Tuning a minibinder against the endonuclease RusA

The target is RusA, a crossover junction endodeoxyribonuclease that resolves four-way DNA junctions. The site is one of its helices and the loop that follows.

Target sequence: MSNPITFILPFPPSVNTYWRHVGKKTLISEKGRKFRANAIAAVYEQLRKRPKAITEHVSVTVKMYPPSKRRMDIDNYLKAPFDALTYAGVWSDDVQVRRAIIEWCEVVKGGRFEIEIHPLNTEGGKSA

The starting binder, 83 residues: MAEELARYVERIARERGGGGSEEYDRAYERFLEQVAREVARVKSLDEFFKLHRRHLLTYATEFPDDDSPVFDEIYDFVLEKFQ

Predicted complex (target, then binder):
């Protein structure tokens, strides 16, 4: 079994605030750019090297620690961190994600996003 | 849409450099030169990661762009030095 890769990222913005629209074009918002910058920095800090992109399909386990008890739809908070992982070079494209287990956890000050990435190369993980 | 994006970039450059898109380009070049100088003087990997976060945040706020971070060549030199 391949060793999983784990990252702790800041709590992401909602997809509704991650983008902004200028005419017909959709651009990443300033809030989105700041989140992405902090997430990329966290990846480098936690790996202590430039990521080498995972090219296999992956399974991910996500723990979302919200910053408050405010109502939040969990699926609105996935685009930003997956996008940031692509930009950081953790994987080539988020289409590589074949399985995602995502859960809300307890409230923590400032929020937190934890992800564990399991390469699904069972052939490479030795099917055995 | 290209026109709208160009005006956005031009406005940011004007606010930062007092001029149009050429002032934005000069500010960006100076920022990259500053990044390179600071990174060249780094004495530890921990110091590098602090600079890296700061540089990424400066890029995110001062030089809005929907492209990937553009510091790769500058940072590869330092990361290889400490590996």

All structures here are models, and every effect on binding comes from calculation rather than experiment.

Initially, the binder's third helix lies along the target helix: Phe49 rests on target Tyr44, Glu45 and Arg48, while Arg53 hydrogen-bonds to target Asn38 and pairs with Glu45. Binder Asp46 forms a salt bridge with target Arg48, and Asp72 and Asp76, on the fourth helix, with target Arg50. Every substitution is in the binder, and each mutant is built on and compared with the best so far, the working design.

1. With Tyr8 to Asn, Phe49 to Ser, Leu57 to Val and Pro64 to Ser, predicted binding is far weaker than in the starting design. Of the phenylalanine's three target partners, Ser49 keeps only Glu45, and Ser64 gives up proline's contact with target Arg33. Val57 adds target Lys34 to Ala37, and position 8 has no steady contact. Losing the large ring is a plausible cause, though nothing isolates it.

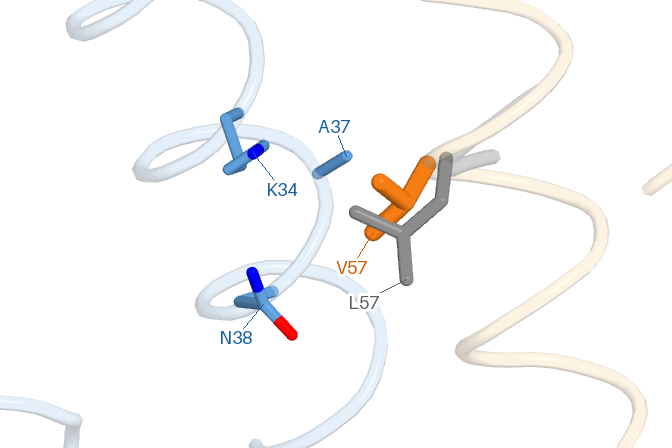
Leu57 to Val beside target Lys34, Ala37 and Asn38, with the old side chain gray, the new one orange and target residues blue. Each close-up shows one of several predicted models, with close polar atoms joined by dashes; the discussion ignores those that don't recur across predictions.

2. For Met1 to Asp, Tyr8 to Gln, Phe49 to His and Arg53 to Tyr, the prediction is a large loss of affinity. No reliable complex emerges, so the new contacts are unknown. Tyrosine cannot reproduce arginine's salt bridge to target Glu45, and histidine is smaller and more polar than phenylalanine. Either could matter more than positions 1 and 8, which were outside the interface.

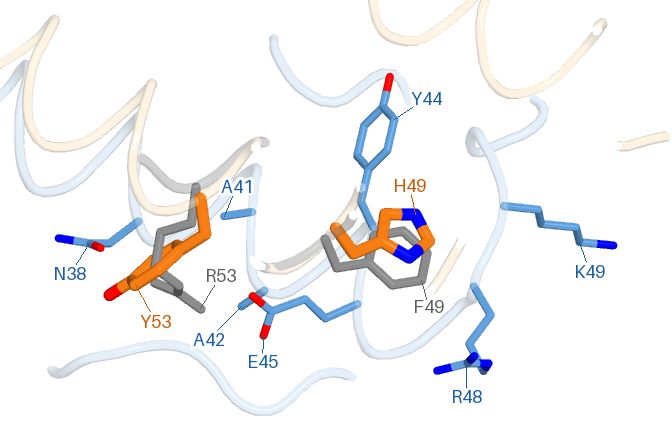
Arg53 to Tyr and Phe49 to His, laid onto the earlier pose, near target Asn38, Tyr44, Glu45 and Arg48.

3. The mutant with Glu4 to Arg and Leu57 to Tyr shows poorer predicted binding. Leu57 sat against target Ala37, but tyrosine finds no lasting partner, and position 4 never has one. Binder Arg53 also loses its hydrogen bond to the backbone of target Asn38. Perhaps the ring is too bulky to sit where leucine did.

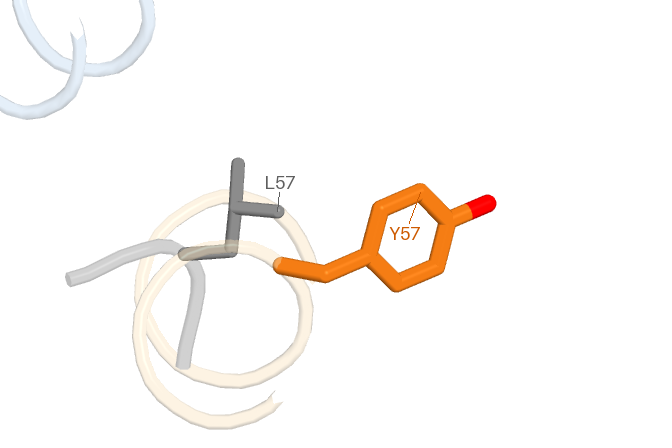
Leu57 to Tyr, with the old binder laid onto the new pose and no target residue close enough to draw.

4. Given Met1 to Ile, Phe49 to Asn, His52 to Ala and Asp76 to Arg, the mutant is expected to fall far short of the working design. Its placement is uncertain. Phe49 and His52 both covered target Tyr44, and both shrink. Arg76 also puts a positive charge where aspartate paired with target Arg50, so there are several likely culprits.

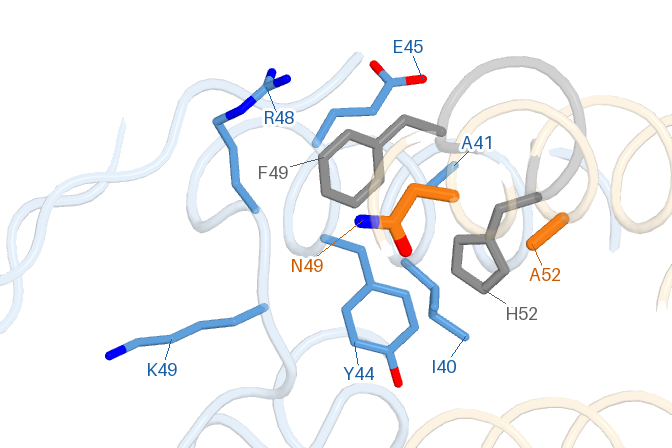
Phe49 to Asn and His52 to Ala near target Tyr44, Glu45 and Arg48.

5. With Leu5 to Tyr and Phe49 to Tyr, modelled binding is much weaker than in the working design, and the docking is again unreliable. Position 49 gains only a hydroxyl, which may fit poorly among target Tyr44, Glu45 and Arg48. However, Leu5 had no steady target contact, and a larger residue there could disturb the binder's own fold.

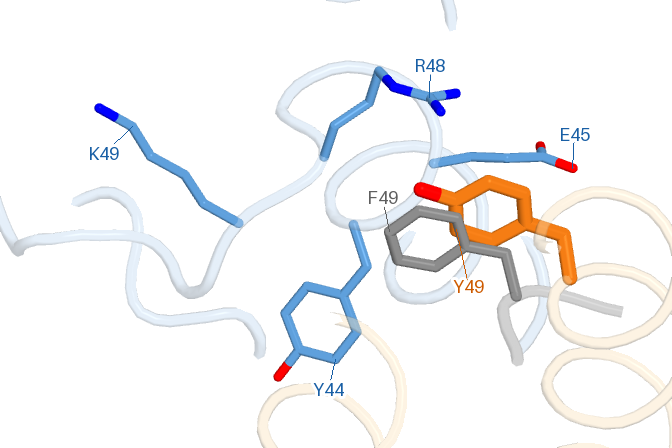
Phe49 to Tyr beside target Tyr44, Glu45, Arg48 and Lys49.

6. Phe49 to Glu with Pro64 to Phe brings a steep predicted drop in affinity. There is no trustworthy pose to inspect. Glutamate replaces a hydrophobic ring with a negative charge near target Glu45, while the loop loses the rigid proline that touched target Arg33. Both are plausible costs.

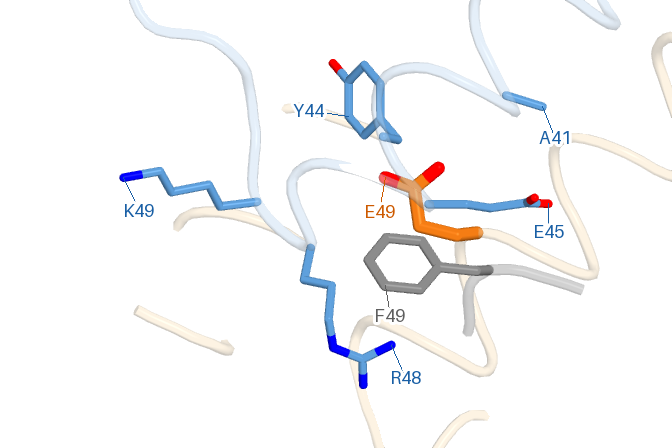
Phe49 to Glu, laid onto the earlier pose, near target Tyr44, Glu45 and Arg48.

7. The mutant with Leu5 to Ile, Leu56 to Gln, Leu57 to Ala and Asp72 to Ala shows far poorer computed binding, without a dependable pose. The leucines at 56 and 57 together covered target Ala37, Ile40 and Ala41, a nonpolar patch that glutamine and alanine probably cover less well. Ala72 also cannot form aspartate's salt bridge with target Arg50.

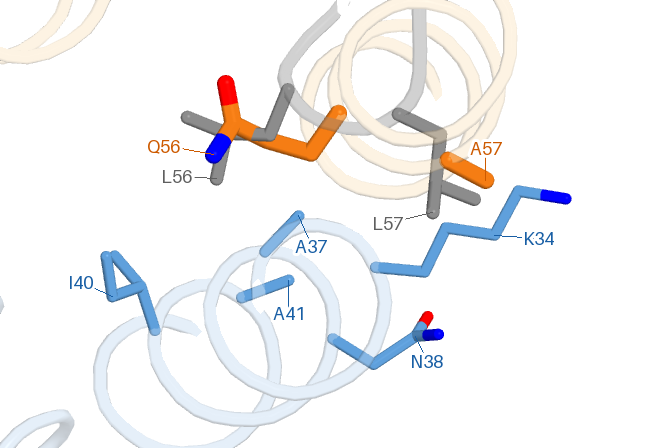
Leu56 to Gln and Leu57 to Ala, laid onto the earlier pose, near target Ala37, Ile40 and Ala41.

8. Given Thr61 to Val and Ser68 to Gln, the mutant is expected to surpass the working design, and it takes over that role. Valine keeps threonine's contact with target Lys34, and a methyl in place of the hydroxyl may suit the hydrocarbon part of the lysine. Position 68 stays off the target. Elsewhere, binder Asp67 gains a hydrogen bond to target Tyr87 and Pro64 leaves target Arg33. Neither substitution can be credited alone.

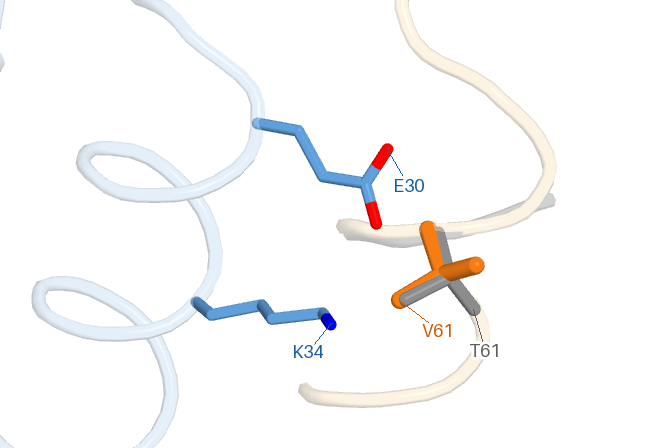
Thr61 to Val beside target Glu30 and Lys34.

9. With Leu45 to Glu and Ala60 to Asp, the complex is predicted to be far weaker than the working design's. Binder Glu45 turns a glancing contact with target Arg48 into a salt bridge, and Asp60 keeps alanine's packing and backbone hydrogen bond to target Arg33. But binder Val61 loses target Lys34, and Asp67 loses target Arg36 and Tyr87. The larger, charged residue at 60 may unsettle this end of the interface.

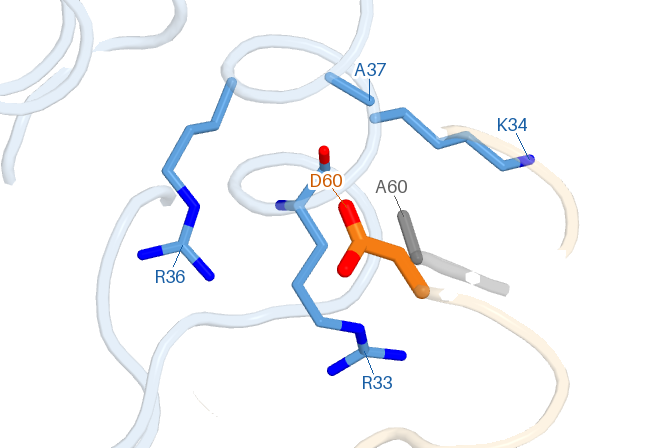
Ala60 to Asp near target Arg33, Lys34, Arg36 and Ala37.

10. For Phe71 to Met and Tyr75 to Phe, the prediction is a gain of affinity, and both are carried forward. Tyr75 had no steady contact, whereas Phe75 nestles against target Tyr44, Lys49 and Arg50. Binder Asp72 gains a hydrogen bond to target Tyr44, while Phe49 and His52 lose their packing on it. Dropping the hydroxyl plausibly lets the ring settle in, though Met71, itself off the target, may contribute.

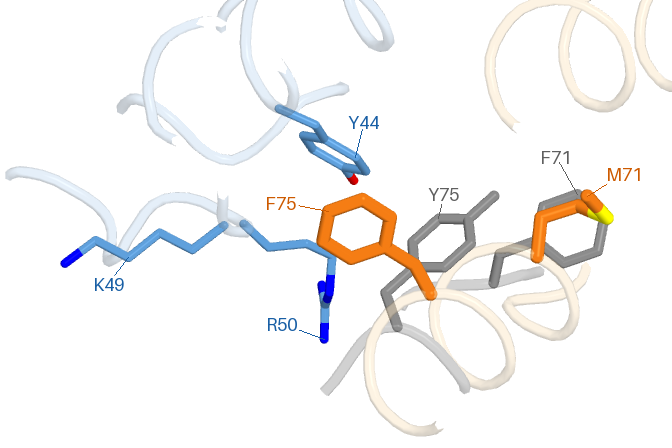
Tyr75 to Phe and Phe71 to Met, with target Tyr44, Lys49 and Arg50.

11. The mutant with Phe77 to Val and Leu79 to Val shows essentially unchanged predicted binding, and is not kept. Position 77 is outside the interface either way. Leu79 leaned on target Lys49, while the shorter valine just grazes target Arg48, suggesting that this edge contact is worth little.

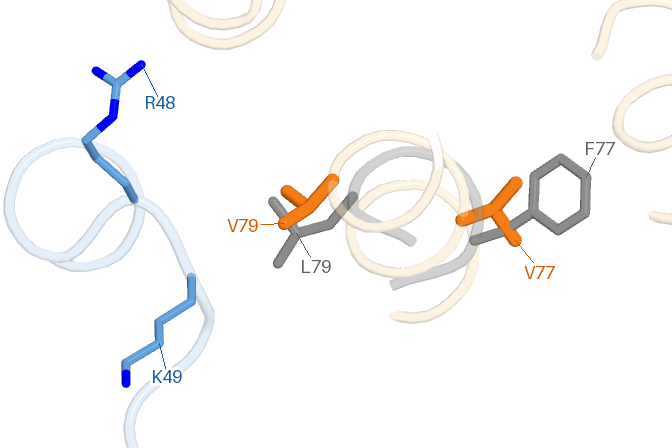
Leu79 to Val and Phe77 to Val, with target Arg48 and Lys49.

12. Given Gly17 to Pro, Val39 to Ala, Leu57 to Val and Leu79 to Val, the mutant is expected to outdo the working design, and replaces it. Val57 trades packing on target Lys34 for light contact with Lys34, Ala37 and Asn38. Val79 again leaves target Lys49 and brushes Arg48. These contacts don't explain the gain. Positions 17 and 39, away from the target, might act through the fold.

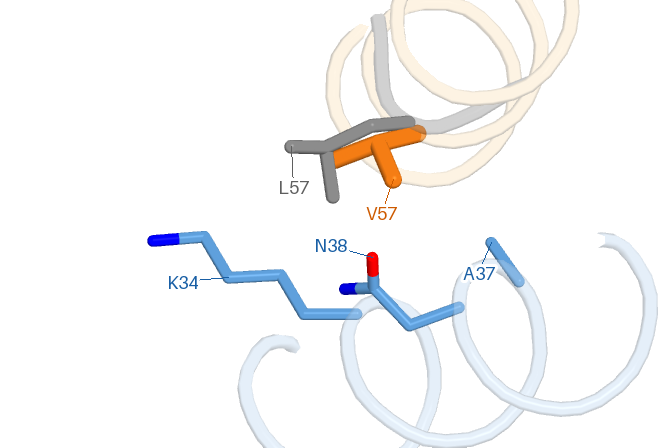
Leu57 to Val near target Lys34, Ala37 and Asn38.

13. With Leu56 to Tyr, Asp65 to His, Val70 to Ala and Lys81 to Arg, computed binding is far weaker than in the working design. Only position 56 touches the target: leucine lay on Ala41, and tyrosine moves to Ala37 and Ile40. The ring may fit this shallow patch badly, or Ala70 may loosen the binder's own packing.

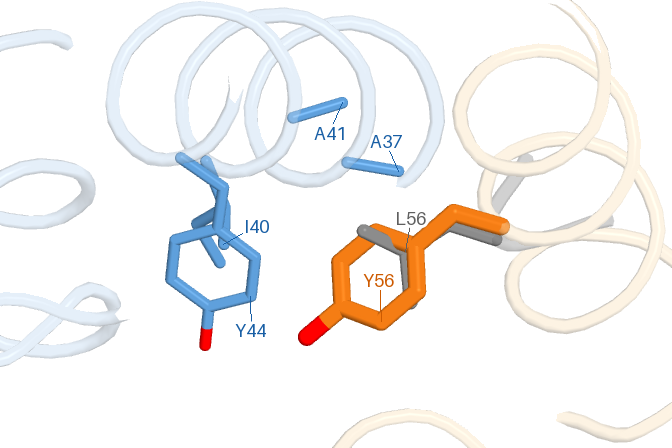
Leu56 to Tyr near target Ala37, Ile40, Ala41 and Tyr44.

14. Val9 to Ala with Thr58 to Ala gives a predicted loss of affinity. Neither position holds the target before or after, and binder Leu45 even gains packing on target Arg48. The contacts offer no explanation, though trimming both side chains might leave the helices less well supported.

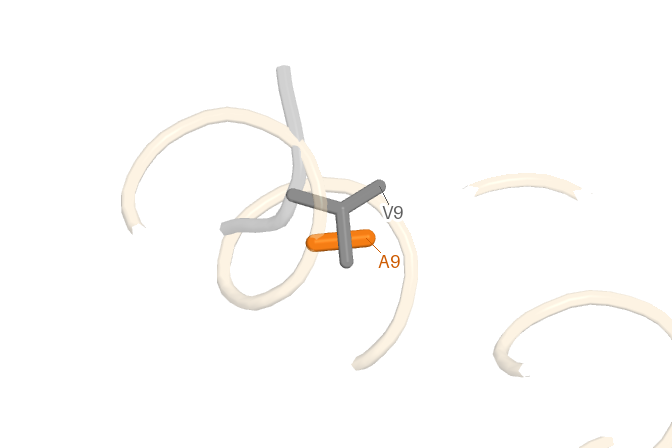
Val9 to Ala, with no target residue near enough to draw.

15. The mutant with Asp46 to Glu, Ala60 to Ser, Asp72 to Asn and Phe75 to Tyr shows much poorer modelled binding. The binder shifts position. Glu46 keeps the salt bridge to target Arg48, but Ser60 lets go of target Arg33. Neutral Asn72 abandons target Tyr44 and Arg50 for the backbone of Tyr87, and Tyr75 moves from target Lys49 and Arg50 to Ile40 and Ala41, keeping Tyr44. Losing these anchors probably outweighs the new contacts.

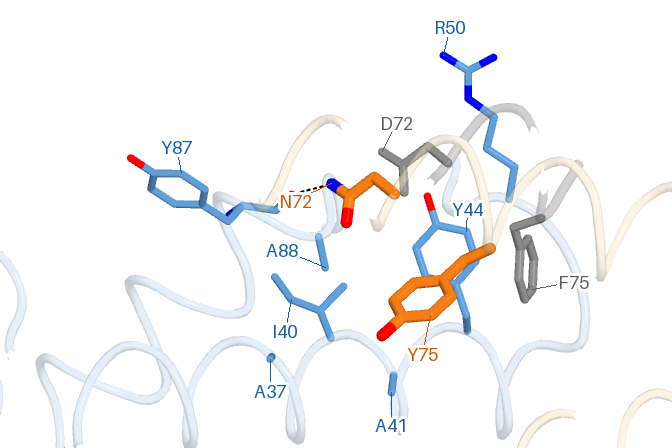
Phe75 to Tyr and Asp72 to Asn, with target Ile40, Ala41, Tyr44, Arg50 and Tyr87.

16. Given Leu32 to Ile, Val42 to Thr, His52 to Phe and Glu80 to Ala, the mutant is expected to fall short of the working design. Phe52 sits against target Tyr44, which histidine only skimmed, and the other three positions remain off the target. That added packing doesn't account for the loss, which could come from any of the four.

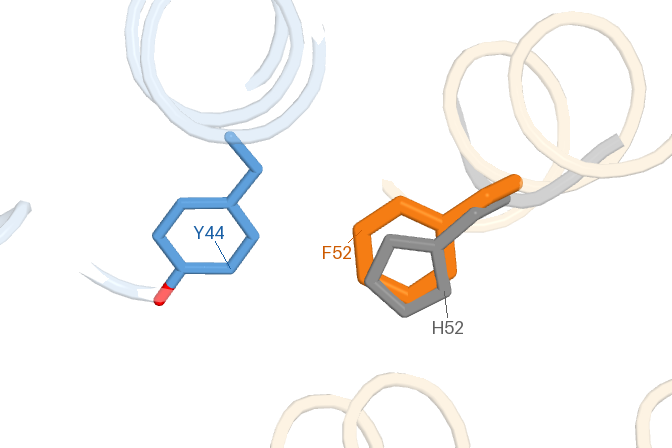
His52 to Phe beside target Tyr44.

17. With Phe75 to Met and Asp76 to Trp, predicted binding is far weaker than in the working design. Met75 keeps only Tyr44 of the ring's three target partners. Trp76 spreads over target Tyr44, Lys49, Arg50 and Pro51, but both its own position's salt bridge to Arg50 and that of binder Asp72 disappear. The broader contact and a new bridge from binder Glu73 apparently cannot compensate.

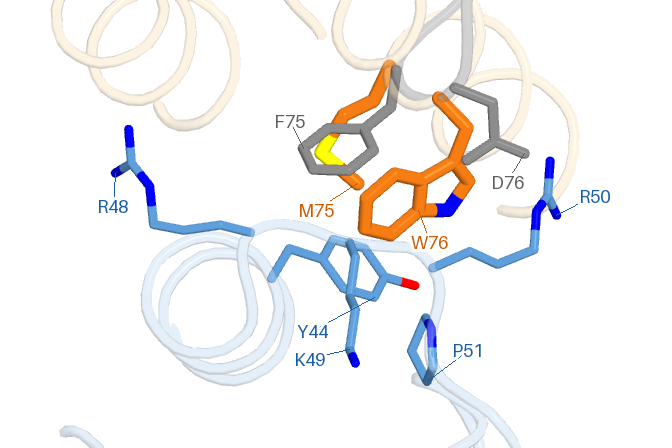
Asp76 to Trp and Phe75 to Met near target Tyr44, Lys49, Arg50 and Pro51.

The best design is mutant 12, with a confidently modelled interface and predicted binding far better than the start's. It carries Gly17 to Pro, Val39 to Ala, Leu57 to Val, Thr61 to Val, Ser68 to Gln, Phe71 to Met, Tyr75 to Phe and Leu79 to Val.

Final sequence: MAEELARYVERIARERPGGGSEEYDRAYERFLEQVAREAARVKSLDEFFKLHRRHLVTYAVEFPDDDQPVMDEIFDFVVEKFQ

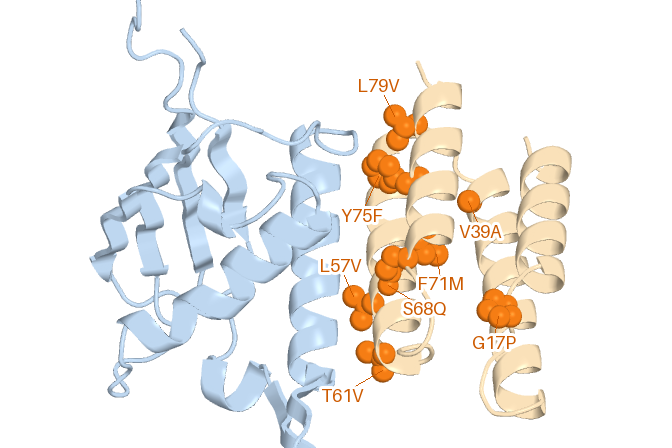
The whole final complex, target pale blue and binder pale orange, with side chains that differ from the start as orange spheres.

So what does this target want? Substitutions always came in groups, so these preferences are inferences. At the target's basic loop, the predictions favor acidic binder residues, Asp46 for Arg48 and both Asp72 and Asp76 for Arg50, along with a plain phenyl ring at 75 against target Tyr44, Lys49 and Arg50. Along the target helix, they favor Phe49 on Glu45 and Arg48, and Arg53 to engage Asn38 and Glu45. The rest suits modest nonpolar side chains: Leu56 on target Ala41, Val61 on Glu30 and Lys34, and Ala60 and Pro64 on Arg33.

The predictions argue against replacing Phe49, since every mutant that did so fared far worse. They also disfavor tyrosine at 56 or 57, polar side chains at 60, and trading away the aspartates facing target Arg50, even for a broader contact.